# Fitting an antibody to a TfoX/Sxy family protein

The surface this antibody Fv covers is a patch of helices and loops on a TfoX/Sxy family protein from an Omnitrophica bacterium. It mixes charged and polar side chains with nonpolar ones.

Target sequence: MTHKIRNLGPVSMEWLNAVGVFTLDDLKRQGAVKVYQKTKDKRFNVSLNLLYAMEAAVRNIDWRALPLAVKQELKDKVQ

Starting antibody: VH: EVQLVQSGAEVKKPGESLKISCKGSGYTFDENSIGWVRQMPGKGLEWMGIIFKNENIRRYSPSFQGQVTISADKSISTAYLQWSSLKASDTAMYYCAREDDFPHHFEFWGQGTLVTVSS VL: DIVMTQSPDSLAVSLGERATINCKSSQSLGDFDGDFYLLAWYQQKPGQPPKLLIYWASNRASGVPDRFSGSGSGTDFTLTISSLQAEDVAVYYCQQSVDLPLTFGQGTKVEIK

A model of the two together, with the target as the first chain:
Amino acid sequence: MTHKIRNLGPVSMEWLNAVGVFTLDDLKRQGAVKVYQKTKDKRFNVSLNLLYAMEAAVRNIDWRALPLAVKQELKDKVQ
Amino acid sequence: EVQLVQSGAEVKKPGESLKISCKGSGYTFDENSIGWVRQMPGKGLEWMGIIFKNENIRRYSPSFQGQVTISADKSISTAYLQWSSLKASDTAMYYCAREDDFPHHFEFWGQGTLVTVSS
Amino acid sequence: DIVMTQSPDSLAVSLGERATINCKSSQSLGDFDGDFYLLAWYQQKPGQPPKLLIYWASNRASGVPDRFSGSGSGTDFTLTISSLQAEDVAVYYCQQSVDLPLTFGQGTKVEIK
Repeated sequence: MTHKIRNLGPVSMEWLNAVGVFTLDDLKRQGAVKVYQKTKDKRFNVSLNLLYAMEAAVRNIDWRALPLAVKQELKDKVQ
Repeated sequence: EVQLVQSGAEVKKPGESLKISCKGSGYTFDENSIGWVRQMPGKGLEWMGIIFKNENIRRYSPSFQGQVTISADKSISTAYLQWSSLKASDTAMYYCAREDDFPHHFEFWGQGTLVTVSS
Repeated sequence: DIVMTQSPDSLAVSLGERATINCKSSQSLGDFDGDFYLLAWYQQKPGQPPKLLIYWASNRASGVPDRFSGSGSGTDFTLTISSLQAEDVAVYYCQQSVDLPLTFGQGTKVEIK
């Protein structure tokens, strides 16, 4: 059974599943930054939008509504 | 059947206030976002802003920021577009549309509300 | 802001012939978590609200005839009507949903002949 996480499509969920994230609770427990780094370590072709989409999902908001300041903080954490 | 029913046409004078409505039915109102689109006479479509399905999150096009207020009352499944002081240049057709959560498109549109602002 | 530019502004096509409308974005629309191009096409007939034709650049919405197809990638997208019918006379708009503000192309008016 495939779990649905807001903001994330089927390809994104495949990437998350490959790093042990299957549900929103899994994502909340690890946090968007750590999960993003794990997907990069697996050499998936991920973009910063995945990072923003995951953080927005944790906050239960549309990723396009994530504040610019939050996006900048996330970007700084992953270089 | 999903429907968006907008309030009727308005004839107003410059400086007056206005609040138009968009009532959703046939779905759970809180599960989808509502966007507003302006179409000036003979012109194209302009996205004005959106109220996201989570309460109190609103985003506006820069062209409309500070010009209108988007709001919703989920207890009656209704979204609103509001002006505090109308201008003649606000004369247009106004559409509400429901954005599907995935794949982020507007499948369901209201019938439109014509607003005419003239002396 | 992502600027959406359509070409041509209008075109006239004989019944049964192919109509082609182009849409260019000022930046790539394929960057939403790497999944799809978040580009939609709408049809608007006089006195009616817009009607969704195509989403994710190439997927037909429910009830849309097979003669409508979408294609493209990156910043360049195309709506094709393979055999124009009289009821296809309308204005067509592309729209991106990658970033706020959401933006439409300026529209393309399709006429017969």

Numbering runs sequentially along each chain, without an antibody numbering scheme. Antibody residues are labelled heavy or light, and unlabelled residues belong to the target. All structures and binding effects here are computed predictions, and none comes from measurement. Each mutant is made from the baseline, the best design so far, and compared with it.

## 1. Heavy F52Y, N54L and H104R

What happens when heavy F52, lying against D62 and A65, and heavy H104, against R64, are replaced along with heavy N54, which only grazes R6 and N60?

Result: Predicted affinity is far lower, and no reliable complex emerges. An arginine at heavy 104 may repel the target's R64, though the other substitutions could also contribute.

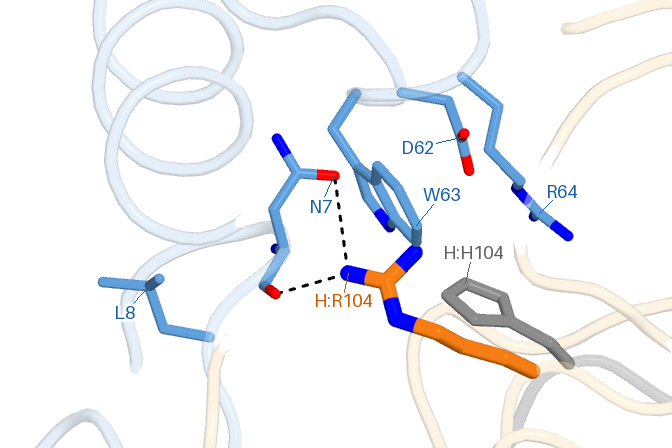
Heavy H104R near D62, W63 and R64, with the old side chain gray, the new one orange and target residues blue. Dashes in these pictures mark polar contacts in a single prediction; the text counts only contacts that most of the models share.

## 2. Heavy K53Y and light L102W

Heavy K53 rests against R6 despite their shared positive charge, and light L102 brushes R64. What do aromatic rings do in their place?

Result: Computed binding goes down sharply, leaving the antibody's placement uncertain. Any relief of charge repulsion may be outweighed by the difficulty of fitting two large rings.

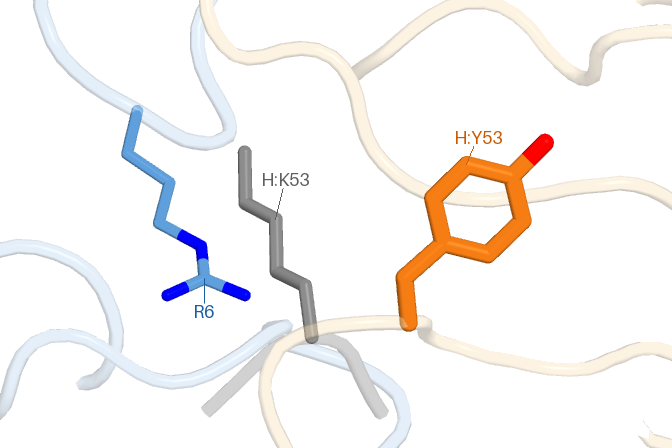
Heavy K53Y beside the target's R6.

## 3. Heavy R59S and light S97D

Heavy R59 lies against A65 and hydrogen-bonds to its backbone, while the backbone of light S97 bonds to R64. How does replacing both affect binding?

Result: The pair is expected to reduce affinity greatly, and the complex cannot be modelled with confidence. Serine probably cannot reach A65, and an aspartate, although opposite in charge to R64, may disturb the loop that holds it.

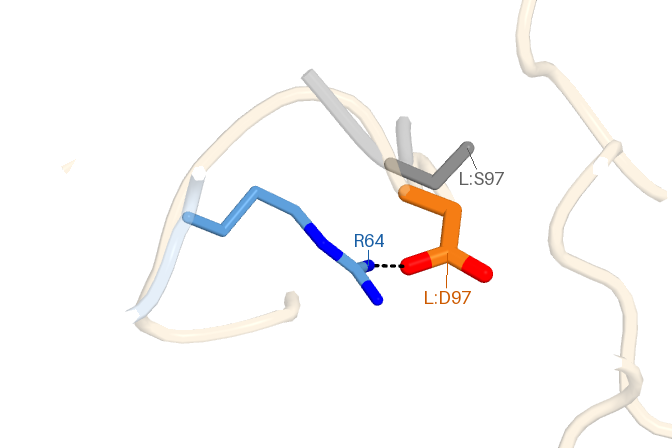
Light S97D with the target's R64.

## 4. Heavy N54Y, E55D and H104F

Heavy N54 skims R6 and N60, heavy E55 has no lasting contact, and heavy H104 leans on R64. What follows from these three substitutions?

Result: Predicted affinity is higher, and this mutant becomes the baseline. Heavy D55 forms a salt bridge with R6, heavy F104 settles against N7 and W63, and heavy Y54 only grazes R6. The backbone of light D31 bonds to S47, light D33 and F36 take over from light D35 against V11, and heavy R59 loses its packing with A65. The shorter acid may place its charge better, and phenylalanine may suit the tryptophan, but neither effect is isolated.

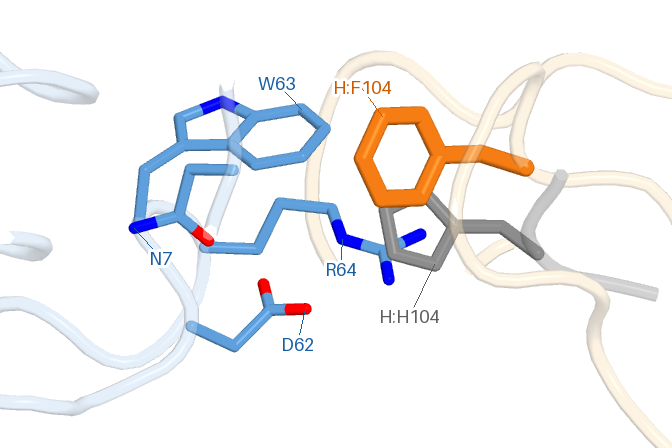
Heavy H104F among N7, D62, W63 and R64.

## 5. Light D33V, S97W and L100Q

Light D33 touches V11 and hydrogen-bonds to S12, while light S97 and L100 hold R64 by a backbone bond and by packing. What if all three change?

Result: Computed binding drops steeply, with no dependable arrangement of the partners. Valine cannot supply the aspartate's side-chain hydrogen bonds, and the other substitutions may crowd or loosen the site around R64.

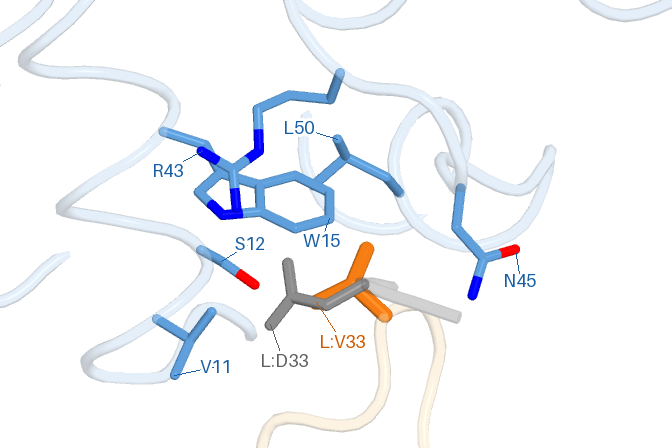
Light D33V near V11, S12 and W15.

## 6. Heavy Y54R and light F32P

Heavy Y54 makes marginal contact with R6, whereas light F32 covers N49, L50, A53 and W63. How do arginine and proline fare here?

Result: Predicted affinity is much lower, and the binding geometry is unresolved. Losing the broad phenylalanine contact or adding positive charge near R6 may be costly in this particular baseline.

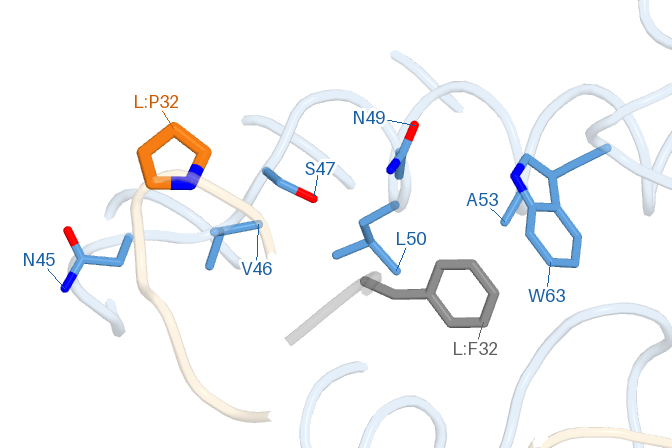
Light F32P laid onto the baseline's pose, near N49, L50, A53 and W63.

## 7. Heavy D101A and light L38W

What comes of replacing heavy D101, which forms a salt bridge with K4, together with light L38, which sits against W63?

Result: These substitutions are expected to reduce affinity severely, and they yield no trustworthy structure. Alanine cannot keep the salt bridge, and tryptophan may be too large for the space beside W63.

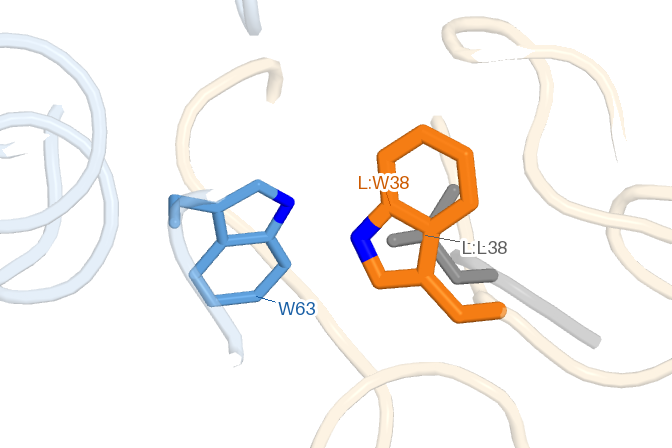
Light L38W next to the target's W63.

## 8. Light G30L, D99Q and L100V

Light G30 brushes N49, light D99 brushes R64 and K71, and light L100 presses against R64. What is the effect of changing them together?

Result: Computed binding goes far down, and no clear binding mode is found. Leucine may restrict a backbone shape that glycine allows, while the other substitutions may take useful charge and packing away from R64.

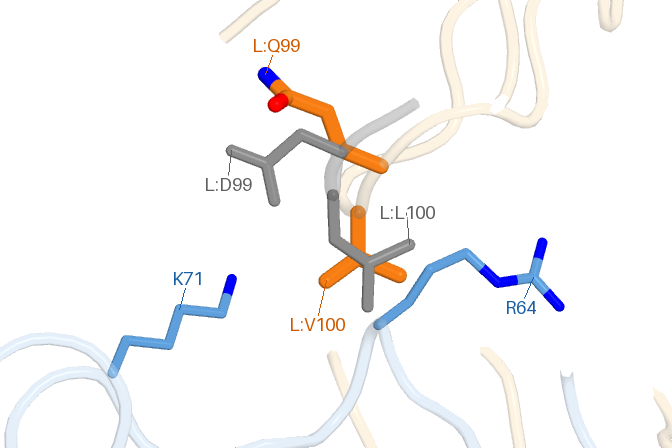
Light L100V and D99Q with R64 and K71.

## 9. Light F32W, S97W and V98D

Light F32 spans N49, L50, A53 and W63, light S97 bonds to R64 through its backbone, and light V98 skims N49, W63 and R64. What do two tryptophans and an acid do?

Result: Predicted affinity falls a long way, and the new contacts cannot be read reliably. Too much bulk around W63 and R64 is a plausible cause.

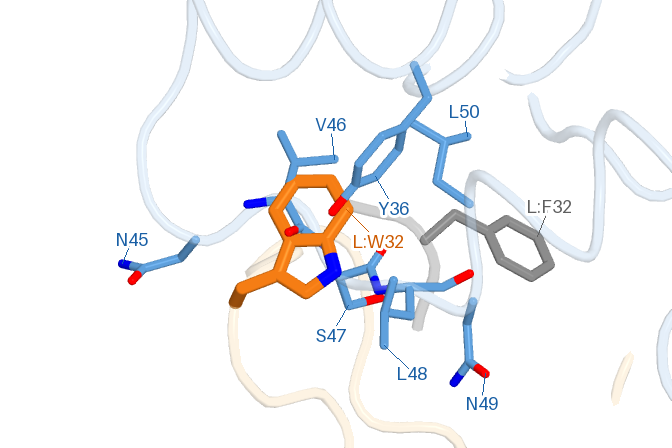
Light F32W laid onto the baseline's pose, near S47, N49 and L50.

## 10. Heavy Y54R with light F32P and F36K

Heavy Y54 grazes R6, light F32 covers N49, L50, A53 and W63, and light F36 rests on V11. What happens when light F36K joins the substitutions of mutant 6?

Result: The combination is expected to enhance affinity and becomes the baseline. Light P32 retains contact with N49, A53 and W63, while light K36 has no steady partner. Heavy R54 lies against R6 despite the like charge, as heavy K53 stops packing there. Heavy D55 adds packing with I61 and a hydrogen bond to the D62 backbone, and heavy I57 reaches A65. Heavy E99 is no longer close to the like-charged D62, and heavy F102 leaves G9.

Only light F36K separates this from mutant 6, so it makes the difference in this setting. Its own contacts do not explain why, and it may act indirectly through loop shape.

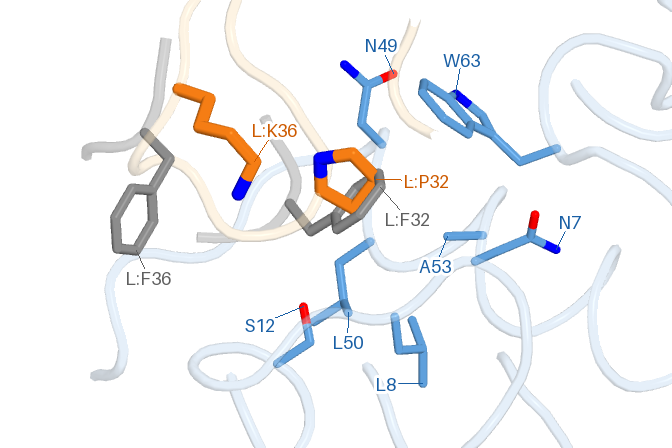
Light F32P and F36K, with S12, N49, A53 and W63 among the target residues shown.

## 11. Heavy P103I and light P32L

Heavy P103 has no persistent target contact, and light P32 meets N49, A53 and W63. What if both prolines give way to branched side chains?

Result: Computed binding goes down. Heavy I103 still has no steady contact, and light L32 meets S12, N49 and L50. Light V98 gains a backbone bond to W63, but the bonds from light G30 to N49 and light D33 to G9 disappear, as does heavy F104's packing with R64. The prolines may help hold their loops in shape.

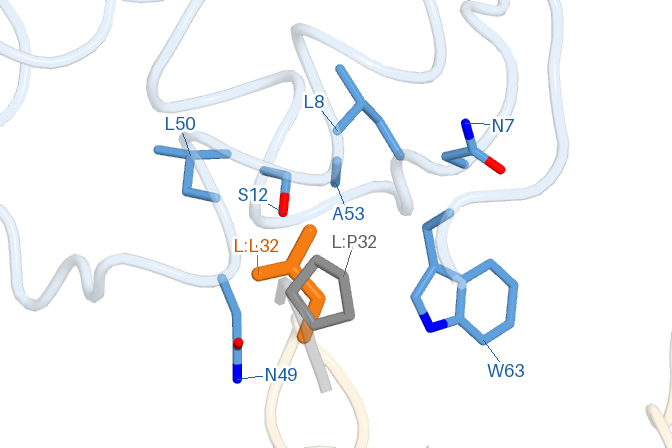
Light P32L near S12, N49, L50 and W63.

## 12. Light D31E, D35T and L100V

Light D31 skims S47 and N49, light D35 skims V11, and light L100 lies along R64. How does this set of modest changes fare?

Result: Predicted affinity is far lower. Light T35 gains packing with V11 and heavy F52 with R64, but light E31 has no stable contact and light V100 scarcely reaches R64. Leucine's length may matter, which would also fit mutant 8.

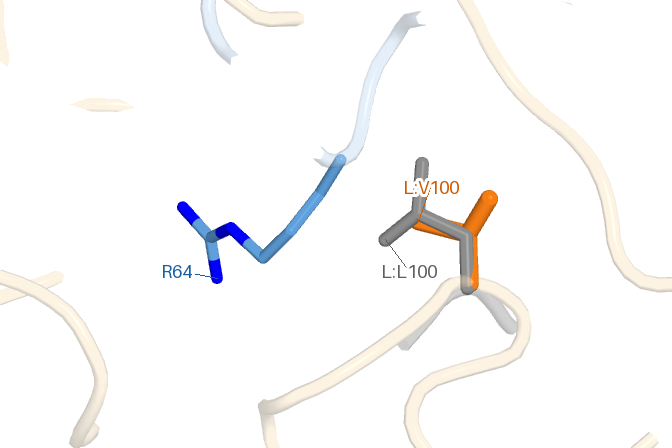
Light L100V beside the target's R64.

## 13. Heavy D55N with light D31I and D33M

Heavy D55 pairs with R6 and contacts I61 and D62. Light D31 brushes S47 and N49, and light D33 hydrogen-bonds to the backbone of G9, V11 and S12. What does neutralizing these acids do?

Result: The mutant is expected to reduce affinity greatly, and its position on the target is uncertain. Losing the R6 salt bridge and light D33's hydrogen bonds is a likely reason, since aspartate suits the exposed backbone amides at the start of a helix.

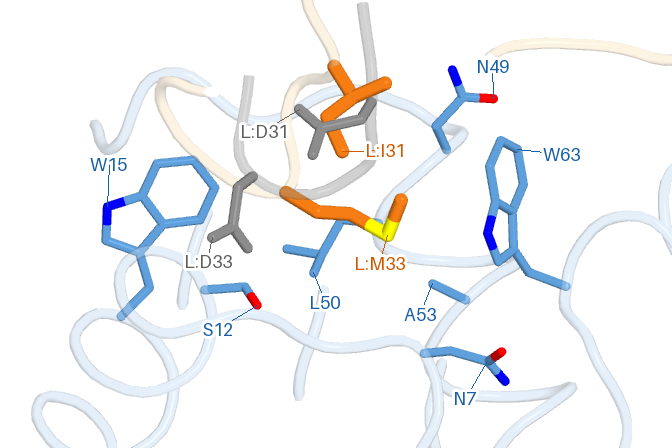
Light D33M and D31I near S12, W15, N49 and L50.

## 14. Heavy D55Q, F102D and F104I

Heavy D55 engages R6, I61 and D62, heavy F102 has no steady partner, and heavy F104 leans on R64. What follows when all three are replaced?

Result: Computed binding falls sharply. Heavy Q55 touches N60 and offers R6 a hydrogen bond instead of a salt bridge. Heavy I104 meets W63, heavy D102 remains unengaged, and heavy R54 and I57 lose their packing with R6 and A65, respectively. A looser hold on both target arginines may be responsible.

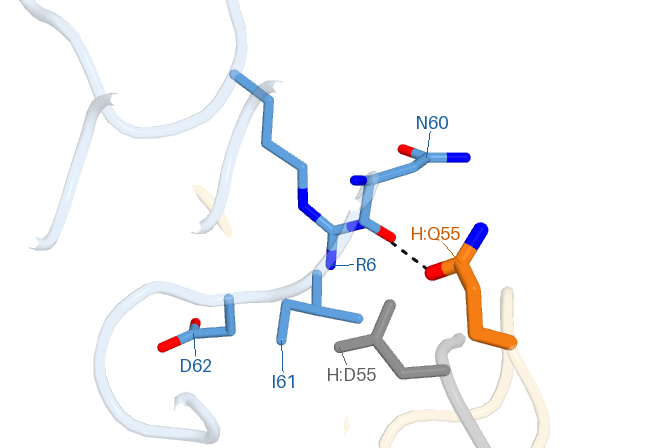
Heavy D55Q with R6, N60, I61 and D62.

## 15. Heavy F52L and light D99N

Heavy F52 covers D62 and A65, and in this baseline light D99 forms a salt bridge with K71. What do leucine and asparagine do instead?

Result: Predicted affinity is much lower. Heavy L52 only grazes D62 and A65, and light N99 only grazes R64 and K71. Light L100 picks up A65 as heavy I57 loses it. The missing ring, the missing charge or both probably account for the drop.

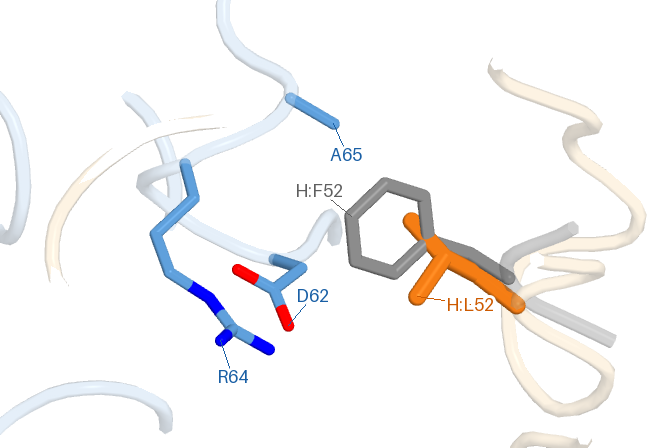
Heavy F52L near D62, R64 and A65.

## 16. Heavy F104G and light P32Y

Heavy F104 rests on R64, and light P32 on N49, A53 and W63. What if the first position loses an aromatic ring and the second gains one?

Result: Computed binding goes down steeply. Light Y32 spreads over N7, L8, N49, L50, A53 and W63, but heavy G104 hardly meets R64. Light S97 also loses its bond to R64, and light D33 its packing with S12. The tyrosine's wider contact apparently cannot make up for a less enclosed R64.

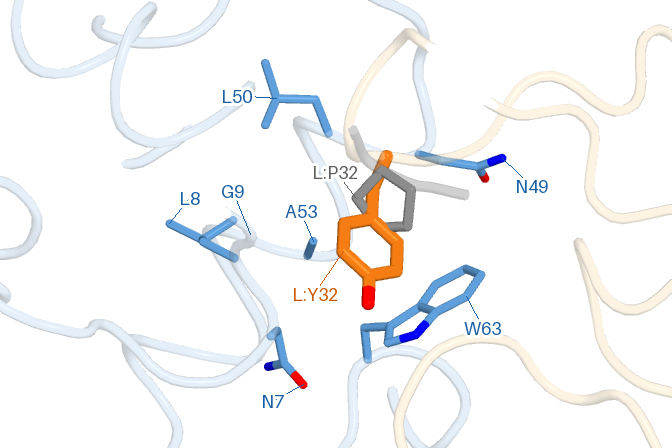
Light P32Y among N7, L8, N49, L50, A53 and W63.

## 17. Heavy S33N and F102D

Neither heavy S33 nor heavy F102 keeps a steady contact with the target. What does substituting them do?

Result: Predicted affinity is higher, making this the new baseline. Heavy N33 brushes D62 and R64, and heavy D102 has no lasting contact. Heavy F52 gains packing with R64, while light D33 loses its packing with S12. The direct contacts explain little, so the benefit may be indirect. Heavy F102D also occurs in mutant 14, and neither substitution is tested alone.

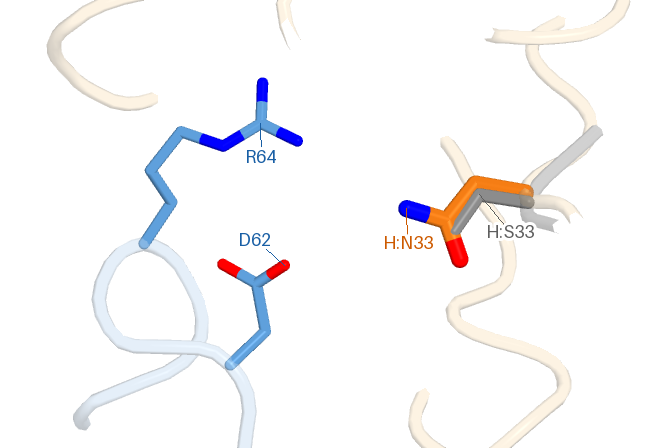
Heavy S33N near D62 and R64.

## What the target wants from a binder

Mutant 17 is the best design overall, with predicted affinity far higher than that of the starting antibody. It carries heavy S33N, N54R, E55D, F102D and H104F, and light F32P and F36K.

Final antibody: VH: EVQLVQSGAEVKKPGESLKISCKGSGYTFDENNIGWVRQMPGKGLEWMGIIFKRDNIRRYSPSFQGQVTISADKSISTAYLQWSSLKASDTAMYYCAREDDDPFHFEFWGQGTLVTVSS VL: DIVMTQSPDSLAVSLGERATINCKSSQSLGDPDGDKYLLAWYQQKPGQPPKLLIYWASNRASGVPDRFSGSGSGTDFTLTISSLQAEDVAVYYCQQSVDLPLTFGQGTKVEIK

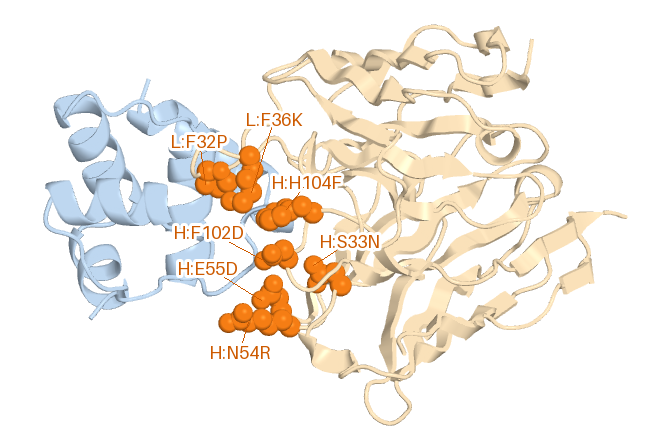
The whole final complex, with the target pale blue, the antibody pale orange and side chains that differ from the start as orange spheres.

The predictions favor a close fit around W63 and R64. That means phenylalanines at heavy 52 and 104, aliphatic side chains at light L38, V98 and L100, a salt bridge from heavy E99 and a backbone bond from the small light S97. Alongside, heavy I57 covers I61 and A65, and heavy R59 bonds to the A65 backbone.

They also favor short acids at specific sites: heavy D55 for R6, light D99 for K71, and light D33 for the backbone of G9, V11 and S12. Proline at light 32 suits the patch of N49, A53 and W63, but it is favored only in the company of light K36 and heavy R54.

Computed binding goes down in mutants that neutralize those acids, put tryptophan near W63 or R64, or shrink the side chains enclosing R64. Because the substitutions come in groups, these preferences are inferences, and each may depend on its neighbors.